Biochemist: A cysteine sits among the leucines, isoleucines and methionine of this site on a STAS domain-containing protein from Pirellulaceae. How do changes to a 75-residue minibinder affect its fit there?

The target sequence, possibly one domain of the protein, is MNEDAPQLVHHHIADEVLVLTPQVEQMRDTEICYSIRDGMTDYVKQVDHRRVVIDMQNVNFVSSIGILAFLNLRRAVPNTDERIIFCNLSDSLTGMFRICKLISENPNDPTPFGSVDTLESALSTA

The starting binder is MTEEERKIARAERLKKKSVRKTKAYVSAGMKSPKLKAEALEAFREFLYAASDYPLDKQPDFVEALTEGYAVLLGQ

This is the structural model for those sequences.
Amino acid sequence: MNEDAPQLVHHHIADEVLVLTPQVEQMRDTEICYSIRDGMTDYVKQVDHRRVVIDMQNVNFVSSIGILAFLNLRRAVPNTDERIIFCNLSDSLTGMFRICKLISENPNDPTPFGSVDTLESALSTA
Amino acid sequence: MTEEERKIARAERLKKKSVRKTKAYVSAGMKSPKLKAEALEAFREFLYAASDYPLDKQPDFVEALTEGYAVLLGQ
């Protein structure tokens, strides 16, 4: 039992949705980005057949490696697949994620992720 | 050729393209919207190709992604 290691991702279930919440302000270091990816991947595999929301409320910076980590995570989600939804993205991250085509202003664009403003909105989306 | 070898070969080609287009944008003074758009498109293709594990851990891929990200998205 090793409970002294810091948790980098919290999770909870709300309204049949798996909510993943990174516990860092910056996804900058390669090691941190991969640890977050691995933690999220583990939760996605354990909580089978659920819609996934990533709550970015704590995060104000994501490196290119952090973006790779999110793209990697998407590939771990089962084939029956609604897109993973980001919520609470800062304005800066929203802009960067749009430039990288992870998300779009137009929700009908075929991007790998969706985005909504708040967790409440993410939970109400079917 | 294995599926992994095909993925690596494609990713290497896309890395070279991304680096070349980013250098063209920098060489033009980092003020050309057309060259920036072309570099961003190449960078996105490279980013998505590099997202396969373990390609995303290779040092030259990390370096090229880091440099492209700084130049193209830091503005």
């Amino acid at each position: 039992m090793n409970e002294d290691a810091p948790q980098l991702v919290h999770h909870h279930i709300a309204d049949e949705v798996l909510v993943l919440t990174p516990q860092v302000e910056q996804m900058r270091d390669t090691e941190i980005c991969y640890s977050i990816r691995d933690g999220m991947t583990d939760y996605v595999k354990q909580v089978d057949h659920r819609r996934v929301v990533i709550d970015m409320q704590n995060v104000n910076f994501v490196s290119s490696i952090g973006i790779l980590a999110f793209l990697n995570l998407r590939r771990a989600v089962p084939n029956t697949d609604e897109r993973i939804i980001f919520c609470n993205l800062s304005d800066s991250l929203t802009g960067m994620f749009r430039i990288c085509k992870l998300i779009s202003e137009n929700p009908n664009d075929p991007t790998p992720f969706g985005s909504v403003d708040t967790l409440e909105s993410a939970l109400s989306t079917a | 050729m294995t599926e992994e070898e095909r993925k690596i070969a494609r990713a290497e080609r896309l890395k070279k393209k991304s680096v070349r287009k980013t250098k063209a944008y920098v060489s033009a003074g980092m003020k050309s919207p057309k060259l920036k758009a072309e570099a961003l498109e190449a960078f996105r293709e490279f980013l998505y190709a590099a997202s396969d594990y373990p390609l995303d851990k290779q040092p030259d891929f990390v370096e090229a992604l880091t440099e492209g990200y700084a130049v193209l998205l830091g503005q």

Structural biologist: Every structure and outcome here is computed, with nothing measured in a lab. Each step alters the running best binder and is compared with it.

Biochemist: What does p.Tyr48Asp do in helix 2?

Structural biologist: Predicted affinity decreases sharply. The tyrosine lies against target Leu71 and Pro112 and hydrogen-bonds to the backbone of target Cys100 and Lys101. The aspartate variant cannot be placed reliably, but a short, charged side chain probably cannot replace either ring or hydroxyl.

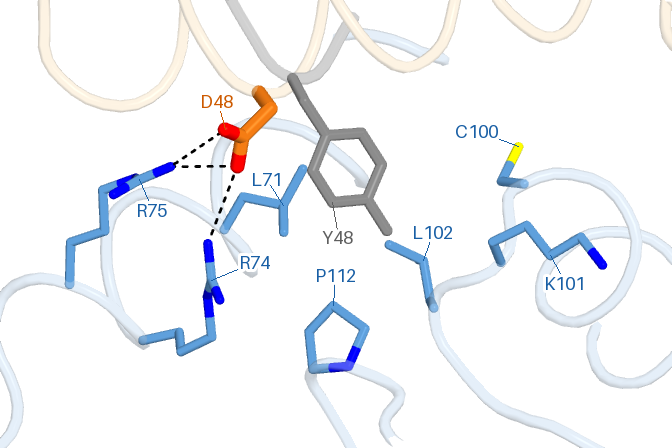
The p.Tyr48Asp substitution, old side chain gray and new orange, with target residues including Leu71, Cys100, Lys101 and Pro112 in blue. These views use one predicted model apiece and draw its polar contacts as dashes; some don't hold up in repeat predictions, and the text doesn't count them.

Biochemist: And p.Tyr48Glu + p.Tyr69Asn, spanning helices 2 and 3?

Structural biologist: Again, predicted affinity decreases greatly. Glu48 finds no lasting partner. Tyr69 touches target Val62, Ser63, Ser64, Ile67 and Met96, whereas Asn69 keeps only Ser64, with a hydrogen bond. This step cannot apportion the loss between them.

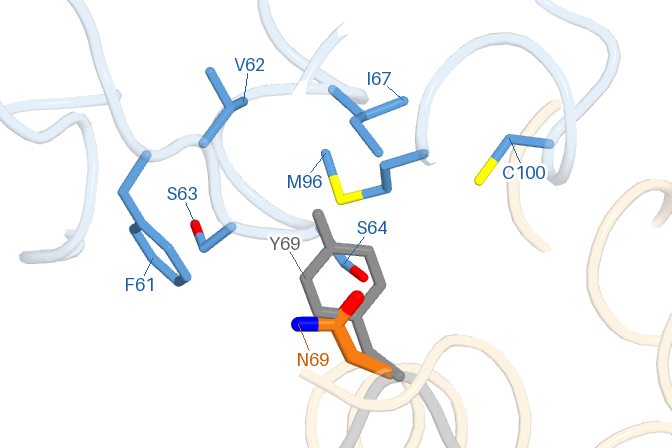
The p.Tyr69Asn substitution with target Val62, Ser64, Ile67 and Met96.

Biochemist: What about p.Tyr53His, in the loop after helix 2?

Structural biologist: Predicted affinity is essentially unchanged, so the starting design stays. Tyrosine has no persistent target contact and histidine only grazes target Arg75, so little changes at the interface.

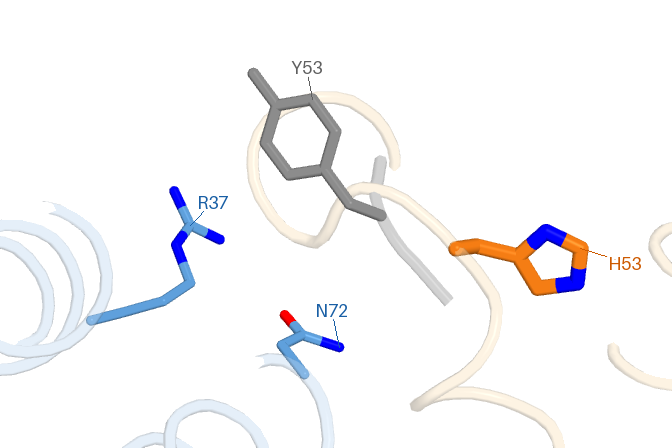
The p.Tyr53His substitution with target Arg37 and Asn72.

Biochemist: How does p.Ser27Ala + p.Ala50Val fare?

Structural biologist: Predicted affinity increases, and both enter the running best. Position 27, in helix 1, engages the target neither before nor after. In helix 2, Ala50 skims target Leu68, while the larger valine rests against it. That added nonpolar contact is a plausible cause, though neither substitution is tested alone.

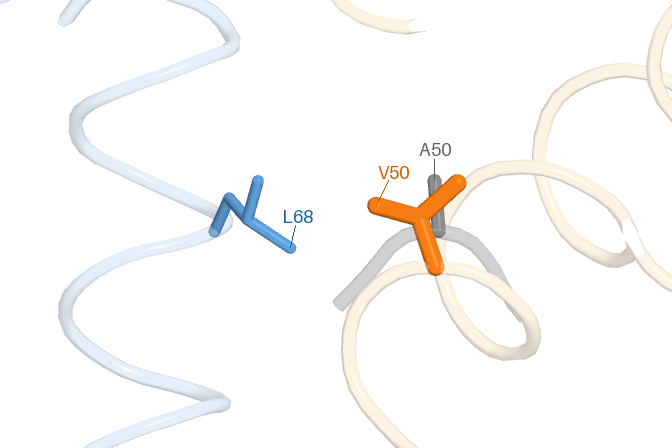
The p.Ala50Val substitution beside target Leu68.

Biochemist: What happens with p.Leu73Thr in helix 3?

Structural biologist: It decreases predicted affinity. Leucine sits against target Met96 and Ile99, but threonine only brushes Ile99. Its hydroxyl is probably a poor match for this greasy patch.

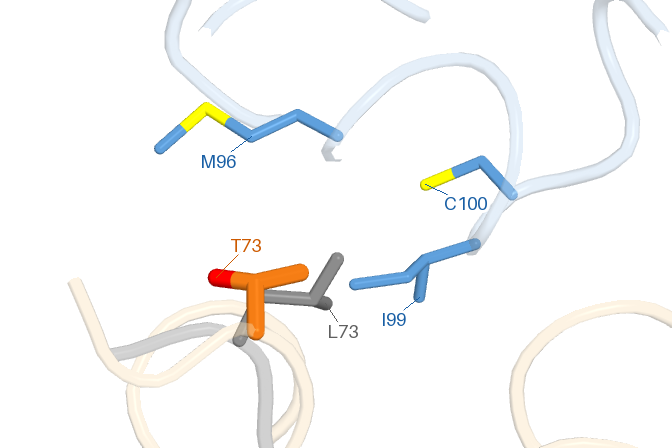
The p.Leu73Thr substitution with target Met96, Ile99 and Cys100.

Biochemist: And p.Thr66Arg, in the same helix?

Structural biologist: Predicted affinity holds level, and threonine stays. It lightly touches target Ser64, and arginine adds only glancing contacts with target Thr30 and Ile65. The position seems peripheral enough to accommodate a long, charged side chain without benefiting from it.

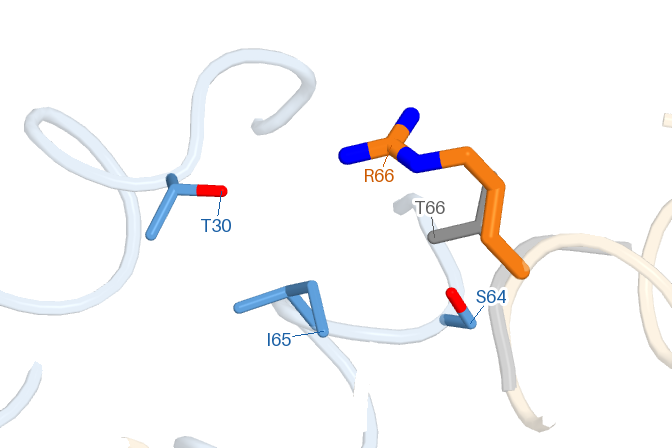
The p.Thr66Arg substitution with target Thr30, Ser64 and Ile65.

Biochemist: What does p.Leu73Val give?

Structural biologist: An increase in predicted affinity, so it is carried forward. Valine keeps leucine's contacts with target Met96 and Ile99 and adds target Cys100, which binder Tyr69 now also reaches. Valine and threonine are similar in shape, so their opposite outcomes suggest that this spot favors a side chain that is nonpolar as well as compact.

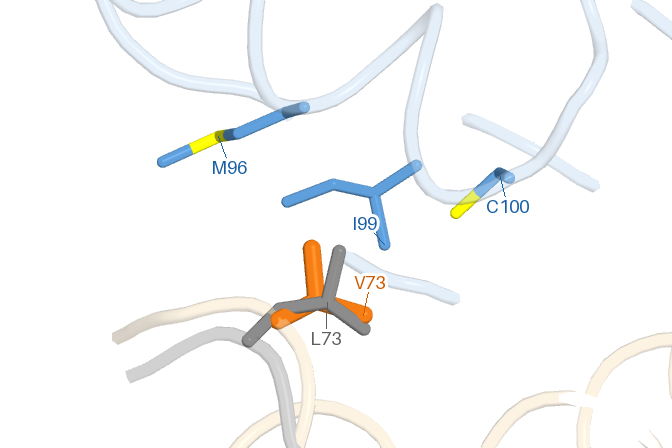
The p.Leu73Val substitution with target Met96, Ile99 and Cys100.

Biochemist: How about p.Leu65Ser, also in helix 3?

Structural biologist: Predicted affinity decreases steeply. Leucine leans on target Leu68, while serine merely skims that residue and target Ser64 and Ile65. Binder Leu47 also loses target Ile67 and Cys100, and binder Tyr48 loses its hydrogen bond to Cys100. The leucine may therefore help seat helix 2 as well.

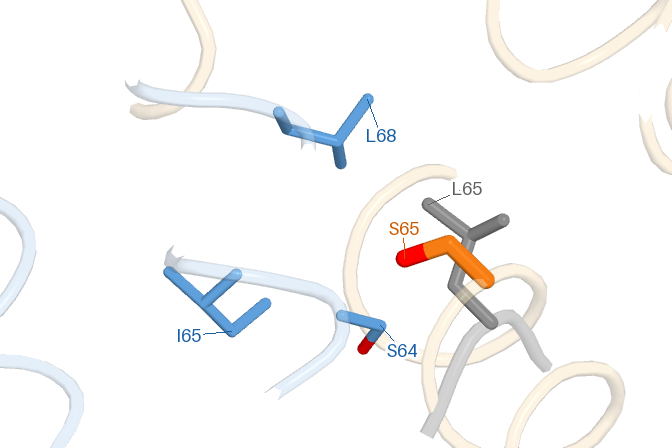
The p.Leu65Ser substitution with target Ser64, Ile65 and Leu68.

Biochemist: And p.Leu65Tyr?

Structural biologist: Predicted affinity decreases, though less than with serine. Tyrosine retains target Leu68 and hydrogen-bonds to the backbone of target Ser64. However, binder Val62 parts from target Ile65, and binder Tyr69 from target Val62. The ring probably preserves some nonpolar contact while displacing its neighbors.

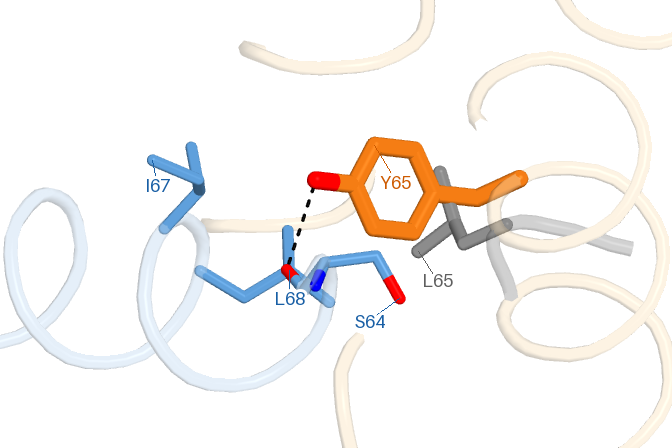
The p.Leu65Tyr substitution with target Ser64, Ile67 and Leu68.

Biochemist: What comes of p.Tyr69Gly?

Structural biologist: Predicted affinity stays about the same, and the running best keeps tyrosine. That side chain hydrogen-bonds to the backbone of target Val62 and touches target Ser63, Ser64, Ile67 and Cys100, while glycine scarcely reaches Ser64. New contacts, binder Leu65 with target Ile65 and binder Gln75 with target Phe61, might compensate. Others vanish, though, so the contacts do not fully explain this tolerance.

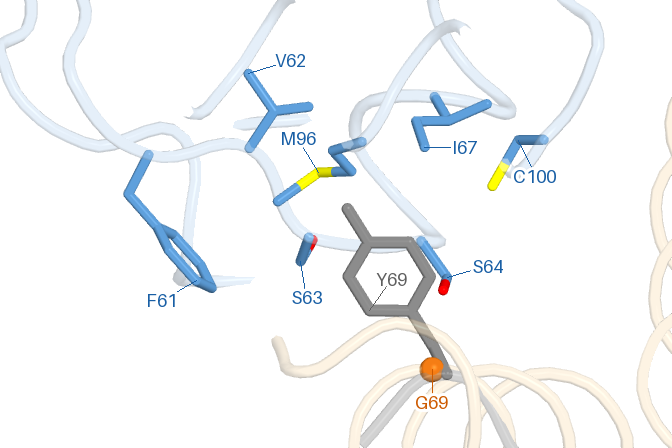
The p.Tyr69Gly substitution with target Val62, Ser63, Ser64, Ile67 and Cys100.

Biochemist: At the binder's C terminus, what does p.Gln75Leu do?

Structural biologist: It brings a decrease in predicted affinity. Glutamine grazes target Arg28 and Phe61, whereas leucine settles onto target Phe61 and Met96. Meanwhile binder Leu47 loses target Cys100, and binder Arg44 comes near the similarly positive target Lys101. Anchoring the tail may disturb helix 2.

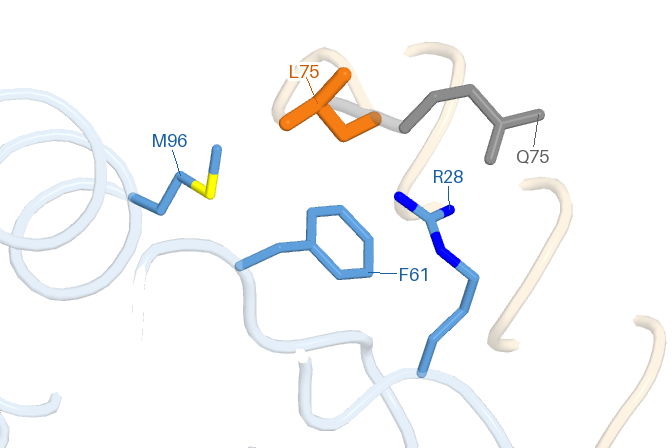
The p.Gln75Leu substitution with target Arg28, Phe61 and Met96.

Biochemist: What about p.Tyr69Ile?

Structural biologist: There is a large decrease in predicted affinity. Of tyrosine's partners, isoleucine keeps only target Ser64, and binder Val73 loses target Cys100. Since glycine is tolerated, losing the ring cannot be the whole reason. A side chain branched near the backbone may obstruct an adjustment that glycine allows.

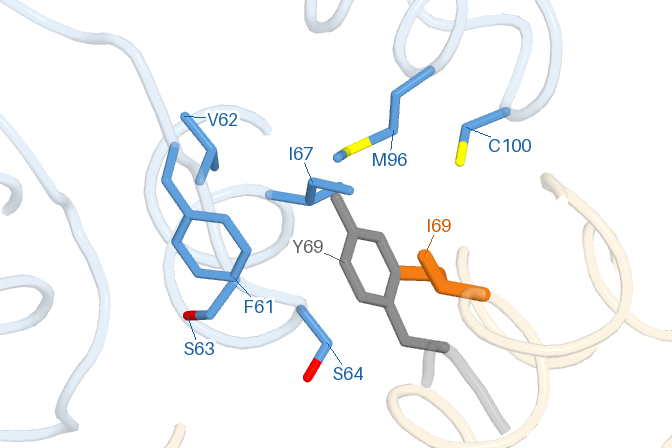
The p.Tyr69Ile substitution with target Val62, Ser64, Ile67 and Cys100.

Biochemist: How does p.Arg44Lys fare in helix 2?

Structural biologist: Predicted affinity decreases strongly, although the charge is conserved. Arginine hydrogen-bonds to the backbone of target Ile99 and lies along target Cys100 and Lys101. Lysine keeps only the Lys101 contact. Arginine's longer reach and flat, hydrogen-donating guanidinium group appear to be what count.

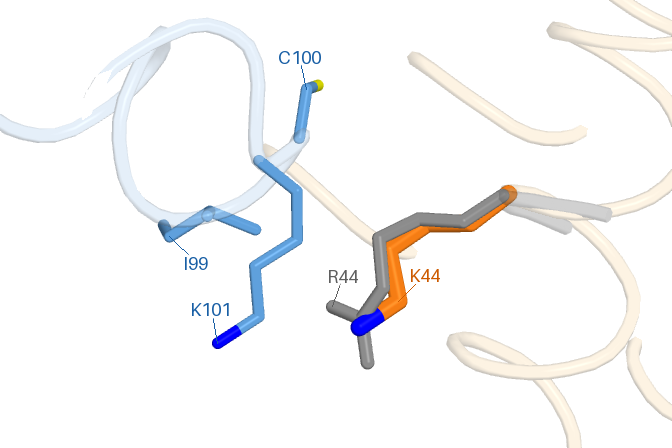
The p.Arg44Lys substitution with target Ile99, Cys100 and Lys101.

Biochemist: And p.Gln75Trp?

Structural biologist: Predicted affinity decreases. Like leucine, tryptophan trades glutamine's light touch for fuller contact with target Phe61 and Met96. Binder Leu47 and Val73 both lose target Cys100, and binder Arg44 again nears the charge of target Lys101. Contact at the edge seems to cost contact at the center.

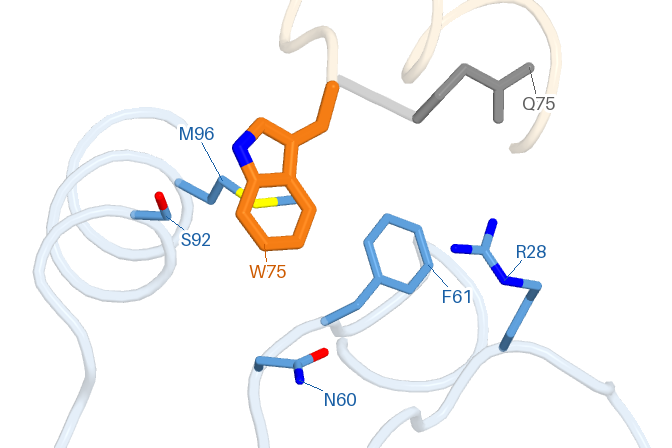
The p.Gln75Trp substitution with target Arg28, Phe61 and Met96.

Biochemist: What follows from p.Ser51Gln + p.Gln75Phe?

Structural biologist: Predicted affinity decreases by a wide margin. In helix 2, Gln51 keeps serine's contact with target Leu71 and adds hydrogen bonds to target Asn72 and Arg74. Phe75 rests on target Met96. These gains do not explain the result, and although other hydrophobic ends also fare poorly, neither substitution can be blamed alone.

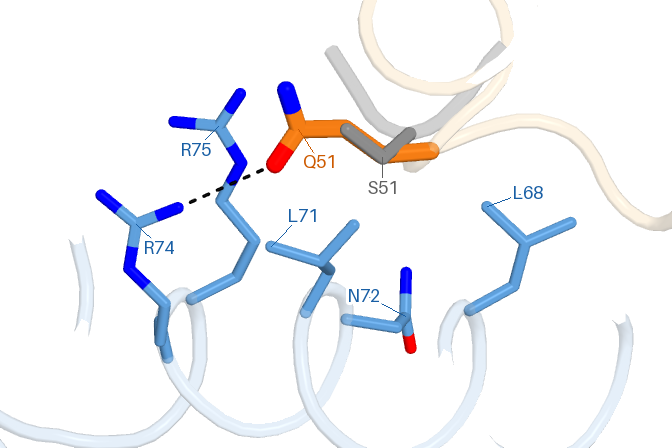
The p.Ser51Gln substitution with target Leu71, Asn72 and Arg74.

Biochemist: What does p.Tyr53Val do in the loop?

Structural biologist: Predicted affinity increases, and valine joins the running best. Tyrosine by now brushes target Arg75, while valine has no stable target contact. Nearby, the backbone of binder Ser51 gains a hydrogen bond to that arginine, binder Leu55 meets target Asn72, and binder Gln58 replaces binder Leu65 against target Leu68. The benefit is probably indirect, through a reshaped loop.

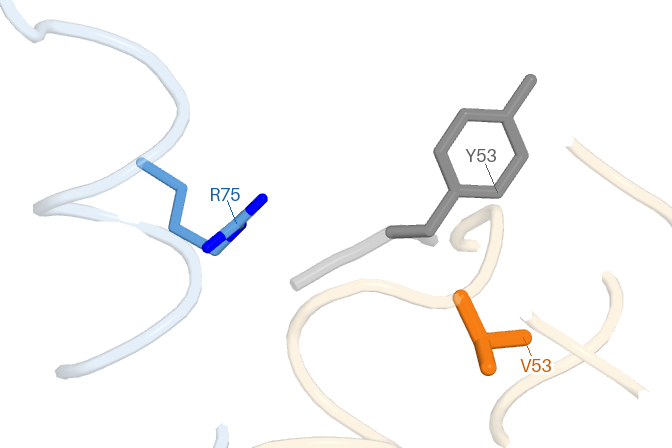
The p.Tyr53Val substitution with target Arg75.

Biochemist: And p.Val73Lys + p.Gly74Leu, where helix 3 meets the tail?

Structural biologist: This step decreases predicted affinity. Lysine gives up valine's contacts with target Met96, Ile99 and Cys100. Leu74 reaches Ile99, where glycine only skimmed Met96. A charge at 73 probably suits this nonpolar patch badly, but the two effects are not separated.

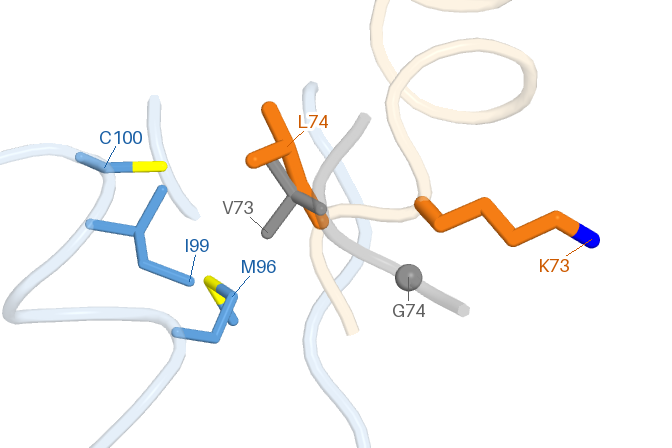
The p.Val73Lys + p.Gly74Leu substitutions with target Met96, Ile99 and Cys100.

Biochemist: How about p.Tyr48Val?

Structural biologist: Predicted affinity decreases heavily. Valine holds none of tyrosine's contacts, and binder Val73 loses target Ile99 and Cys100 too. Being hydrophobic is apparently insufficient here without tyrosine's length and hydrogen-bonding tip.

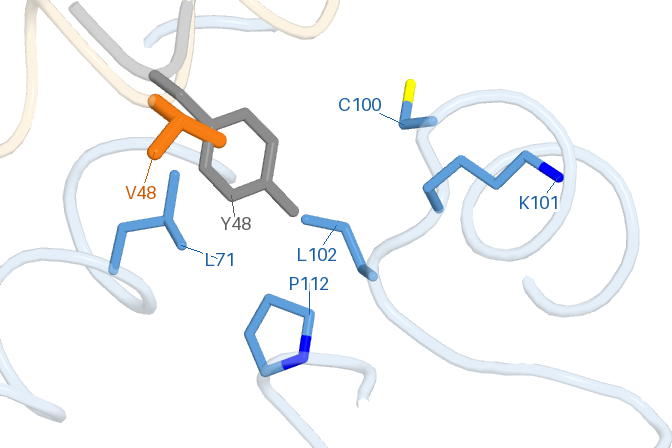
The p.Tyr48Val substitution with target Leu71, Cys100, Lys101 and Pro112.

Biochemist: What happens with p.Asp52Glu + p.Tyr69Gln?

Structural biologist: The pair decreases predicted affinity. Asp52, in helix 2, forms a salt bridge with target Arg75, which the longer glutamate hardly touches. Gln69 hydrogen-bonds to target Val62 and Ser64 but lacks the ring's contacts with target Ile67 and Cys100. Either loss could contribute.

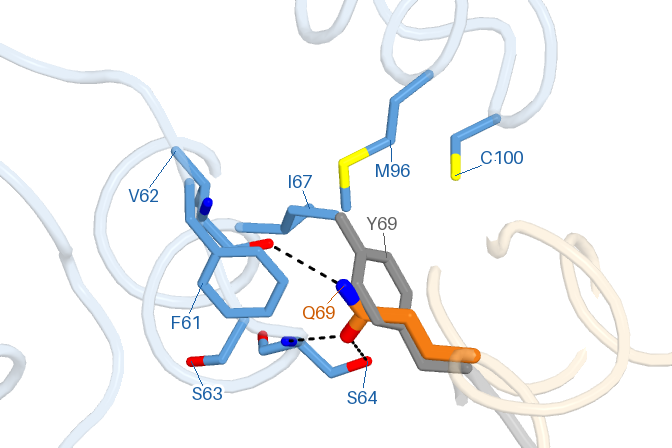
The p.Tyr69Gln substitution with target Val62, Ser64, Ile67 and Cys100.

Biochemist: Which design is best overall?

Structural biologist: The one carrying p.Ser27Ala + p.Ala50Val + p.Tyr53Val + p.Leu73Val, with a confidently modelled interface and a large increase in predicted affinity over the start.

Its sequence is MTEEERKIARAERLKKKSVRKTKAYVAAGMKSPKLKAEALEAFREFLYAVSDVPLDKQPDFVEALTEGYAVLVGQ

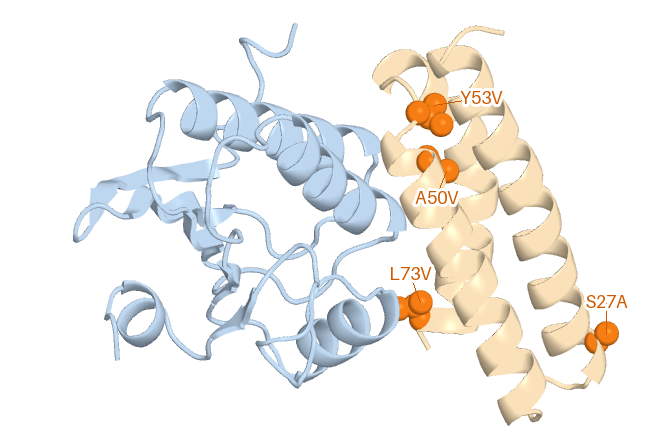
The whole final complex, target pale blue and binder pale orange, with side chains that differ from the start as orange spheres.

Biochemist: So what does this target want from a binder?

Structural biologist: In helix 2, the predictions favor Arg44 and Tyr48, which hydrogen-bond to the target backbone from Ile99 to Lys101. Beside them, binder Leu47 covers target Ile67, Leu71 and Cys100. Binder Val50 meets target Leu68 and binder Asp52 pairs with target Arg75, though the evidence for both comes from paired substitutions.

In helix 3, they favor compact, nonpolar valine at 73 against target Met96, Ile99 and Cys100, and leucine at 65, perhaps as structural support. Binder Tyr69 makes broad contact, yet glycine there does about as well. Valine is favored at loop position 53, apparently for its effect on its neighbors.

They disfavor lysine at binder position 44, acidic or short side chains at 48, serine or tyrosine at 65, isoleucine at 69, polar side chains at 73 and bulky hydrophobic ones at 75. Added contacts seem to help most when they leave the cluster around target Cys100 intact.